Designing a nanobody against a Bacteroidota COQ10 START domain protein

The target is the coenzyme Q-binding protein COQ10 START domain-containing protein from Bacteroidota: MSQFFYQCTVGLPVDTIDLYQWLTSLSEADYQRFSSGHRAIGLCRTEDGEGMINVESIGGNLLVQHYTIVQKDRTALKLVSPRTDAYLFHLLKMKVGVEWRMSIRYRDEESCLFTCEIGVSYPNELLAMASRFVAGPYFISRHLNEEAPRFAQDIERKFRNW

The starting binder is a nanobody, numbered sequentially along its chain: QVQLQESGGGLVQAGGSLRLSCAASGRTFSIIKIGWFRKAPGKEREFVAAILWLSGYSYYADSVKGRFAFSRDNAKNTVYLQMNSLKPEDTAVYYCVAKGFGGYDTNPGDNVKYWGQGTQVTVSS

Structure prediction before any mutation:
């Protein structure tokens, strides 16, 4: 599993934020503002509980994540999409595993540390190597570095004081 | 839109208790948090306490920690602020305020605030 993370400070006390409410209240317009590659987002119901479908383009490849929300804490989220649809150059369809984690932790009385993590799993080693050959990790990391600071900014704006 | 109806204010002797209520109606699904602010004559409005709408987690100003406590009745979309061990310096008009996600016509990411009418709390010495 390839792992990518972003971390920054949010200028709010950890006790004033609800990450689960933030995630489940995102509009499609919000989602599209976080990255030029973001297309669509929607809450749904799965066999395993509450889920979310995200559509985005990374490095010219279209992804449709079918998330189940498996950790729904105020301070920590985990979403898993073990059968994400990936459309490579609109020619090759494949499945990839995706994990999406977000958390906040106490930093001081006026701020918290925000972490956003993405894990990607490929069906086999050949596809994992092919991904590295076409700079897949670079594009994933670049995308995370674009979107995650904007997640943090949106959290701060929505939960900041009155 | 969200509407707030406050109640529970009044006159009490020092050391006594009151329970404030704030009933929310309208687009309550858009509420991020409900809070109480108070305004005493000659002083600026100050934060008292807040409750996060979805989780129910609450947090308090230092001046009221340990004396004030939130509770809620989700069926009635109502939050309560139990105020114990009241002091003359708690005397103020208490305002319920809701902060919610913006609607269709607001700027992306902007939040909207809804204020109650205020309820007087008077603590005699």
């Amino acid at each position: 599993m390839s792992q990518f993370f972003y971390q920054c400070t949010v200028g709010l006390p950890v006790d004033t934020i609800d990450l689960y409410q933030w995630l489940t209240s995102l509009s499609e317009a919000d989602y599209q503002r976080f990255s030029s590659g973001h297309r669509a987002i929607g809450l749904c119901r799965t066999e395993d509980g509450e889920g979310m479908i995200n559509v985005e383009s990374i490095g010219g490849n279209l992804l449709v994540q079918h998330y189940t929300i498996v950790q729904k804490d105020r301070t920590a989220l985990k979403l898993v999409s073990p059968r994400t649809d990936a459309y490579l150059f609109h020619l090759l369809k494949m499945k990839v595993g995706v994990e999406w984690r977000m958390s906040i932790r106490y930093r001081d009385e006026e701020s918290c540390l925000f972490t956003c993590e993405i894990g990607v799993s490929y069906p086999n080693e050949l596809l994992a190597m092919a991904s590295r050959f076409v700079a897949g990790p670079y594009f994933i990391s670049r995308h995370l570095n674009e979107e995650a600071p904007r997640f943090a900014q949106d959290i701060e704006r929505k939960f900041r004081n009155w | 839109q969200v509407q707030l109806q406050e109640s529970g204010g009044g006159l009490v002797q020092a050391g006594g208790s009151l329970r404030l209520s704030c009933a929310a109606s309208g687009r309550t699904f858009s509420i991020i948090k409900i809070g109480w602010f108070r305004k005493a004559p000659g002083k600026e409005r100050e934060f008292v306490a807040a409750i996060l709408w979805l989780s129910g987690y609450s947090y308090y100003a230092d001046s009221v920690k340990g004396r004030f406590a939130f509770s809620r009745d989700n069926a009635k979309n109502t939050v309560y602020l139990q105020m114990n061990s009241l002091k003359p310096e708690d005397t103020a008009v208490y305002y319920c305020v809701a902060k919610g996600f913006g609607g269709y016509d607001t700027n992306p990411g902007d939040n909207v605030k809804y204020w109650g009418q205020g309820t007087q709390v008077t603590v005699s010495s």

All structures and effects on binding described here come from computer prediction, not from measurement in a laboratory.

1. What does the edit Y59E do in the binder's CDR2? The mutant ranks far lower than the starting design, which stays in place. Y59 lies against the target's D15 and T16, whereas with E59 the complex cannot be modelled reliably. Losing the aromatic ring and bringing a negative charge near an aspartate are both plausible causes.

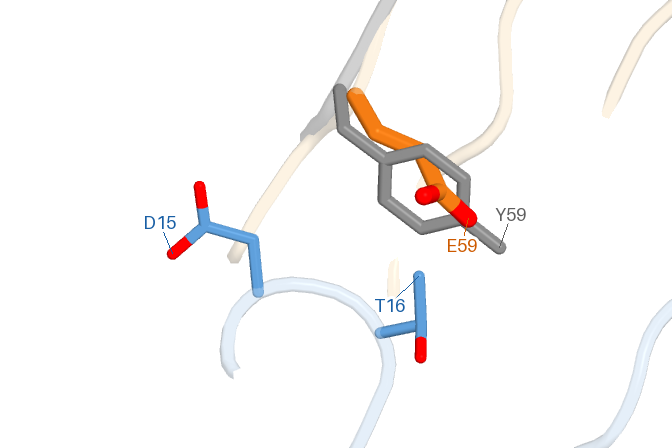
Y59E is overlaid on the earlier pose by target D15 and T16, with old side chains gray, new ones orange and target residues blue. Throughout, dashed lines are the polar contacts of just the one model drawn; the text counts only contacts that most of the models share.

2. What happens when CDR3 takes K99L and N111P together? Predicted affinity increases greatly, and this becomes the best design so far. K99 hydrogen-bonded to the backbone of the target's R160 and N161 and touched its W162; leucine keeps only the W162 contact. N111 bonded to the backbone of the target's R157 and K158, and proline rests against those residues instead. The binder's P108 leaves the target's R33, while its D110 gains a salt bridge to the target's R157. Nonpolar contact and a stiffer loop may outweigh the lost bonds, though neither edit can be credited alone.

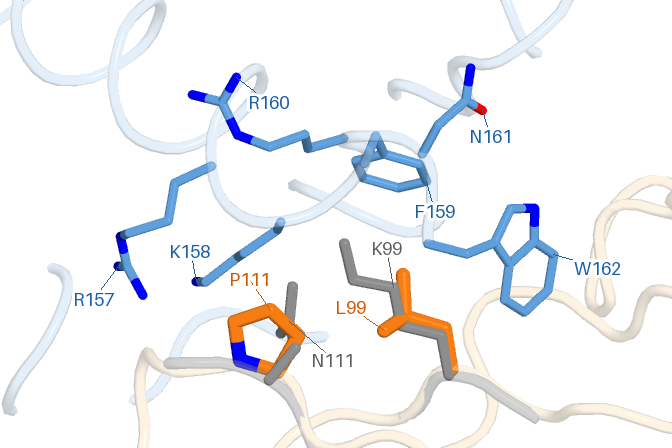
K99L and N111P are shown with the target stretch from R157 to W162.

3. How do L54M in CDR2 and P111D in CDR3 compare? The mutant is predicted to bind more weakly and is set aside. M54 meets the target's Y20 and Q21 just as leucine did. D111, however, only grazes the target's R157, K158 and R160, where proline sat closely against the first two. A complementary charge may be a poor substitute for proline's fit, although methionine could share the blame.

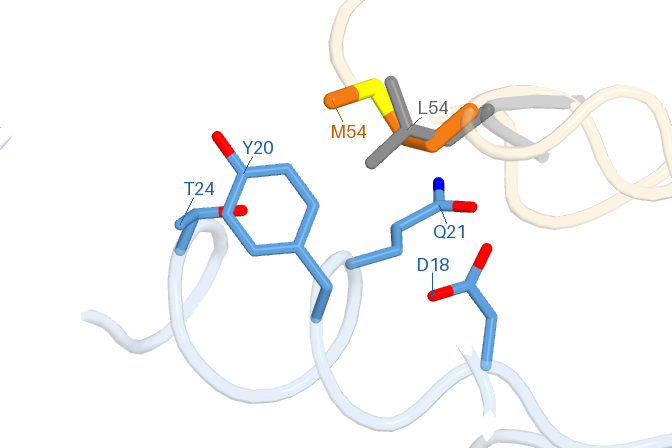
L54M is shown near target D18, Y20, Q21 and T24.

4. Suppose CDR1 takes K33F and G35V, and CDR3 takes A98F? This mutant ranks far lower, with no dependable placement on the target. In the best design so far, K33 hydrogen-bonds to the backbone of the target's F159 and lies along its W162, which the binder's G35 and A98 just brush. Phenylalanine cannot make lysine's side-chain bond, and the added bulk may crowd the tryptophan or disturb the nanobody's own fold.

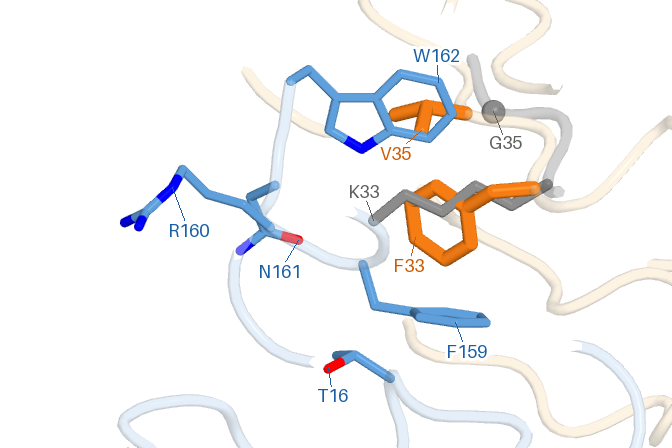
K33F and G35V are overlaid on the earlier pose near target T16 and F159 to W162.

5. What follows from S55I and Y57N in CDR2, with D110H in CDR3? Predicted affinity decreases sharply, and the binding arrangement becomes uncertain. Before the edits, S55 made a backbone hydrogen bond with the target's D18, Y57 bonded to the target's D15, and both touched its R74. D110 paired with the target's R157, a salt bridge that a mostly neutral histidine is unlikely to keep. Any of these changes could be responsible.

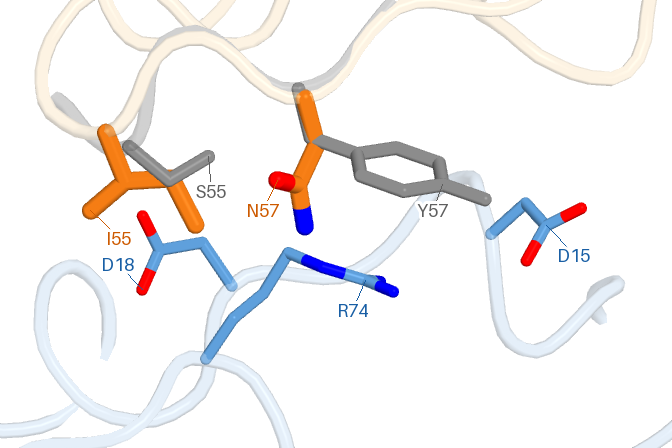
S55I and Y57N are overlaid on the earlier pose beside target D15, D18 and R74.

6. And if the CDR2 tyrosines change through Y57S and Y59F? The mutant is predicted to bind much more weakly. F59 keeps tyrosine's contact with the target's T16, but the short S57 hardly reaches the target's D15 and R74, and the hydrogen bond to D15 disappears. That points toward position 57, where tyrosine offers both a broad ring and a distant hydroxyl, though the edits are not tested separately.

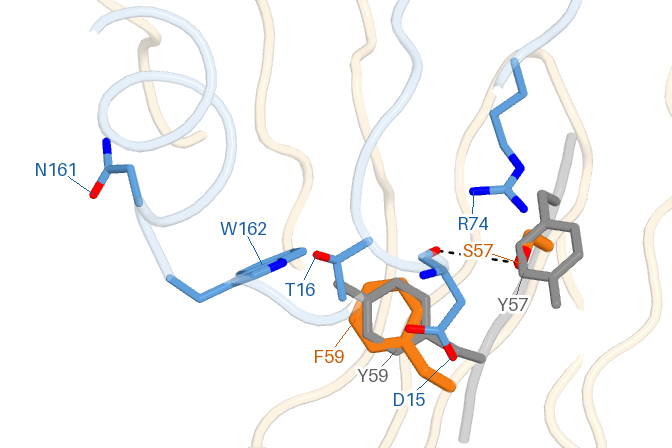
Y57S and Y59F are shown with target D15, T16, R74, N161 and W162.

7. What comes of N107K and G109A in CDR3? The pair ranks far lower and yields no trustworthy model of the complex. N107 had no lasting contact with the target, while G109 made a backbone hydrogen bond with the target's R157. The new lysine may be unwelcome near this basic stretch of the target, or the loop may change shape; the contacts do not settle it.

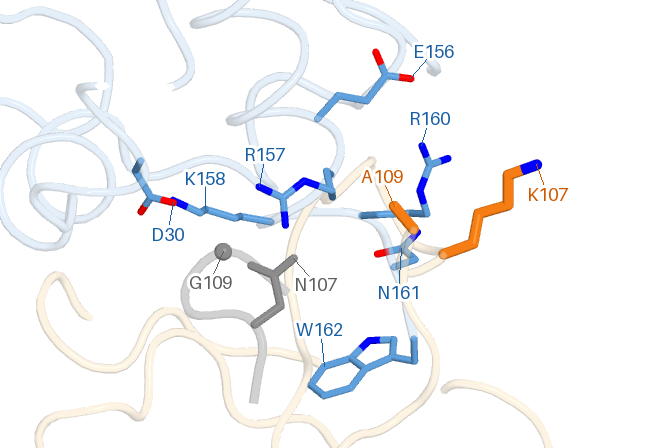
N107K and G109A are overlaid on the earlier pose near target D30, E156 to K158 and R160 to W162.

8. What does G109S do by itself? Predicted affinity is essentially unchanged, so glycine stays. Serine retains the backbone hydrogen bond with the target's R157 and adds nothing new. The loop therefore seems able to accept a small side chain here.

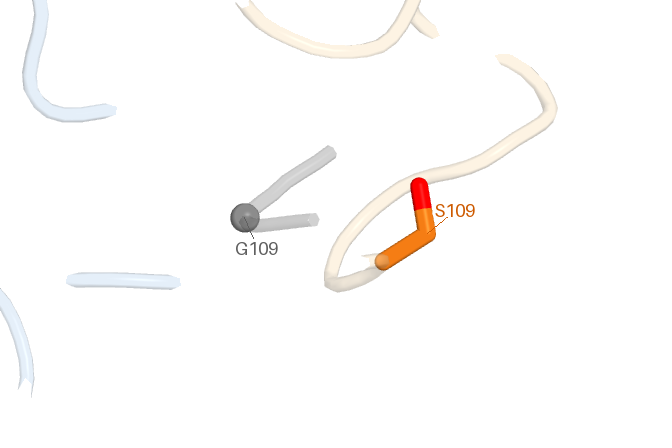
G109S is shown with the old binder overlaid on the new pose and no target residue near enough to draw.

9. How does CDR2 respond to L54T and S55T? The mutant ranks lower and is not kept. T54 still touches the target's Y20 and Q21 and even adds a hydrogen bond to Q21. T55 stays against the target's R74 but loses serine's backbone bond with the target's D18. The new bond apparently fails to make up for that loss, for leucine's larger nonpolar surface, or for both.

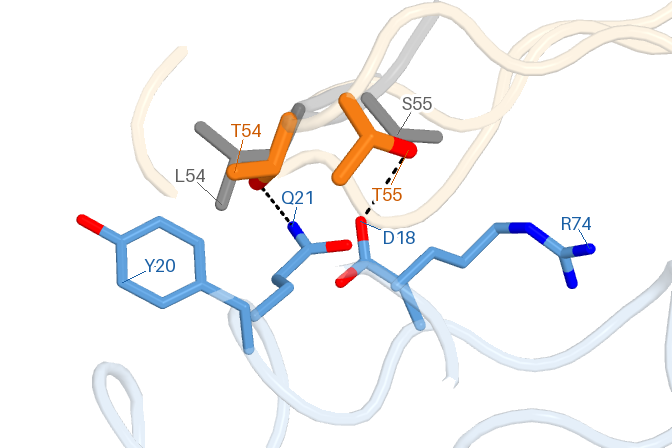
L54T and S55T are shown beside target D18, Y20, Q21 and R74.

10. What about an edit in each CDR, with I32D, Y59L and F101N? Predicted affinity decreases steeply, and no reliable pose emerges. I32 had rested against the target's F159, Y59 against its T16, and F101 against its Q21, S25 and K158. Putting polar groups at 32 and 101 probably strips away useful hydrophobic contact, but the loss of the ring at 59 may also count.

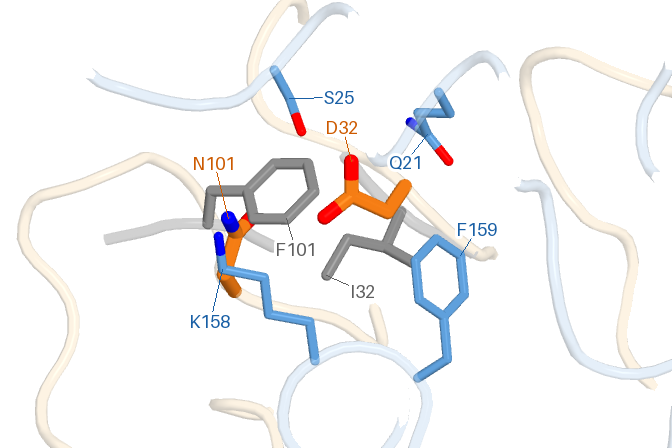
I32D and F101N are overlaid on the earlier pose near target Q21, S25, K158 and F159.

11. What is the effect of K113V in CDR3? The mutant is predicted to bind more tightly and becomes the best design so far. K113 lay against the target's W162 and hydrogen-bonded to its backbone, while valine merely skims the target's R160. These contacts do not explain the gain. Removing a positive charge near the target's basic residues might help, as might valine's preference for a β-strand.

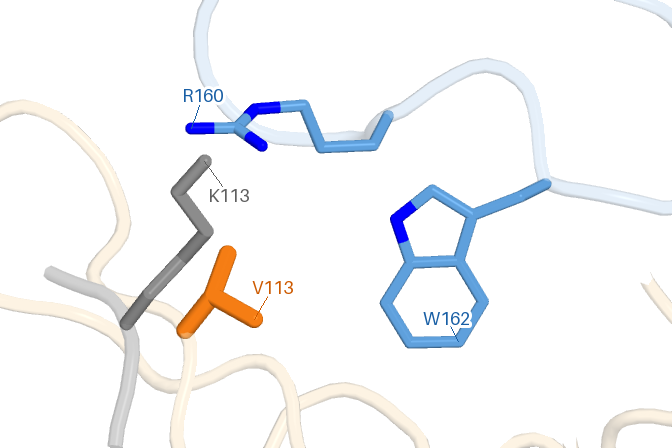
K113V is shown beside target R160 and W162.

12. With V113 in place, how does G109F fare? It ranks lower, and glycine remains. The backbone hydrogen bond with the target's R157 survives, so no lost contact accounts for the result. The large ring finds no steady partner and may simply be awkward in this loop.

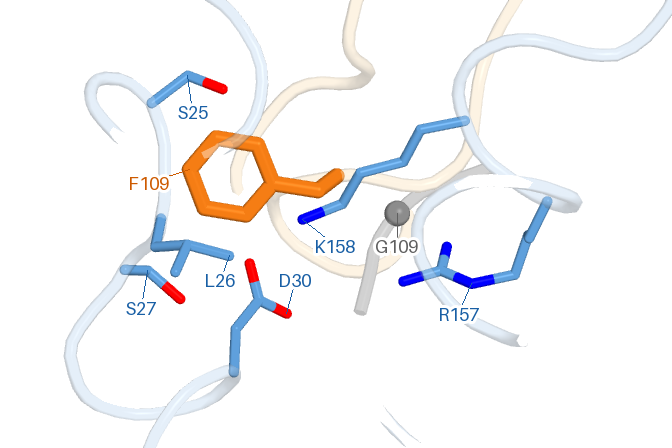
G109F is shown near target S25, L26, S27, D30, R157 and K158.

13. What does G109S do in this same background? Predicted affinity decreases, and the edit is not adopted. Serine again preserves the backbone bond with the target's R157, leaving no visible reason for the drop. The edit was neutral before K113V, so its effect may depend on the rest of the loop, or reflect variation between predictions.

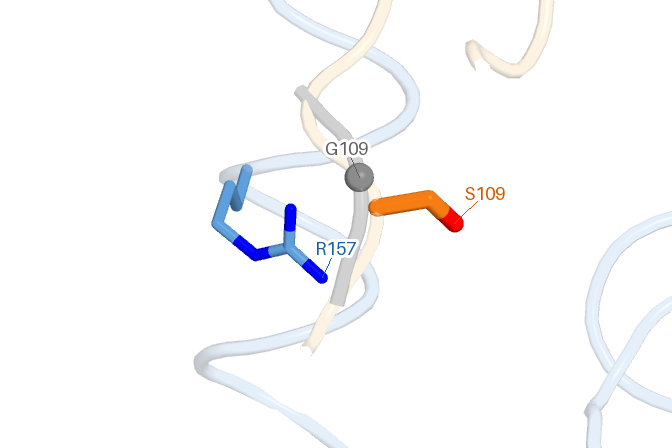
G109S is shown next to target R157.

14. What happens with F101W in CDR3? The mutant ranks about level with the best design so far, which is retained. Phenylalanine touched the target's Q21, S25 and K158; tryptophan keeps only S25, to which it also hydrogen-bonds. The binder's S55 meanwhile loses touch with the target's R74. The gains and losses appear to cancel.

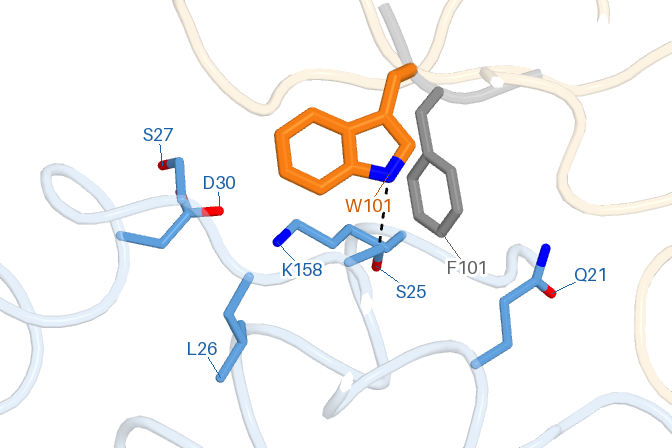
F101W is shown among target Q21, S25, L26, S27, D30 and K158.

15. What results from I32L in CDR1 with F101L and G109S in CDR3? Predicted affinity increases, and all three edits are kept. L32 holds the target's F159 and also reaches its Q21 and K158, while the smaller L101 touches only K158. S109 trades the backbone bond with the target's R157 for hydrogen bonds to its S27 and D30. Elsewhere, the binder's S55 adds a bond to the target's D18, and L99 meets the target's F159. Since serine alone brought no gain, the leucines may let the loops settle differently, but the credit belongs to the combination.

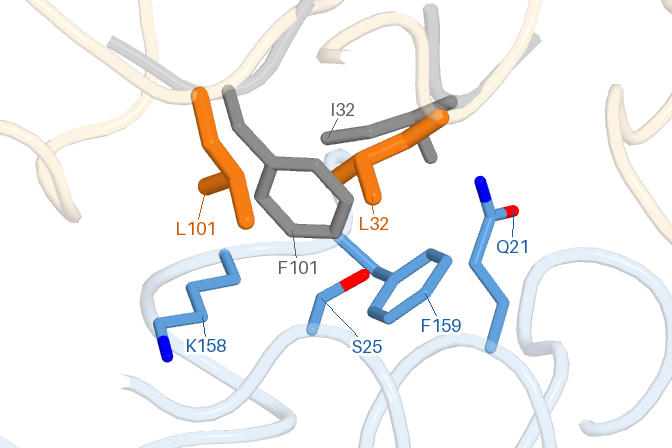
I32L and F101L are shown with target Q21, S25, K158 and F159.

The best design overall carries I32L, K99L, F101L, G109S, N111P and K113V. It ranks far higher than the start, and its interface is predicted with confidence: QVQLQESGGGLVQAGGSLRLSCAASGRTFSILKIGWFRKAPGKEREFVAAILWLSGYSYYADSVKGRFAFSRDNAKNTVYLQMNSLKPEDTAVYYCVALGLGGYDTNPSDPVVYWGQGTQVTVSS

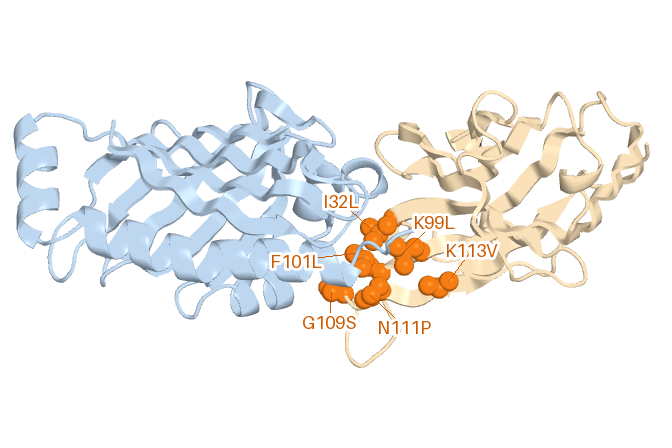
The whole final complex has the target in pale blue, the binder in pale orange and side chains that differ from the start as orange spheres.

What, then, does this target want from a binder? The predictions favor mostly nonpolar cover for its residues R157 to W162. The binder's F37, F47, Y59, V97 and L99 surround the target's W162, with K33 alongside supplying hydrogen bonds to the target backbone. Leucines at binder positions 32 and 99 meet the target's F159, while L101 and P111 rest against its K158. An acidic residue at 110 pairs with the target's R157, and valine is preferred to lysine at 113.

On the CDR2 side, the favored designs keep L52 against the target's T16 and R74, L54 against its Y20 and Q21, S55 bonded to its D18, and tyrosines at 57 and 59 by its D15 and T16. Binder position 109 suits glycine, or serine when accompanied by L32 and L101.

The predictions argue against glutamate at 59 and phenylalanine at 109. On the weaker evidence of combined edits, they also discourage shortening Y57, adding bulk at 33, 35 and 98, placing aspartate at 32 or 111, and giving up the charge at 110. An extra hydrogen bond does not by itself raise predicted affinity here, and some of the favored edits give such bonds up.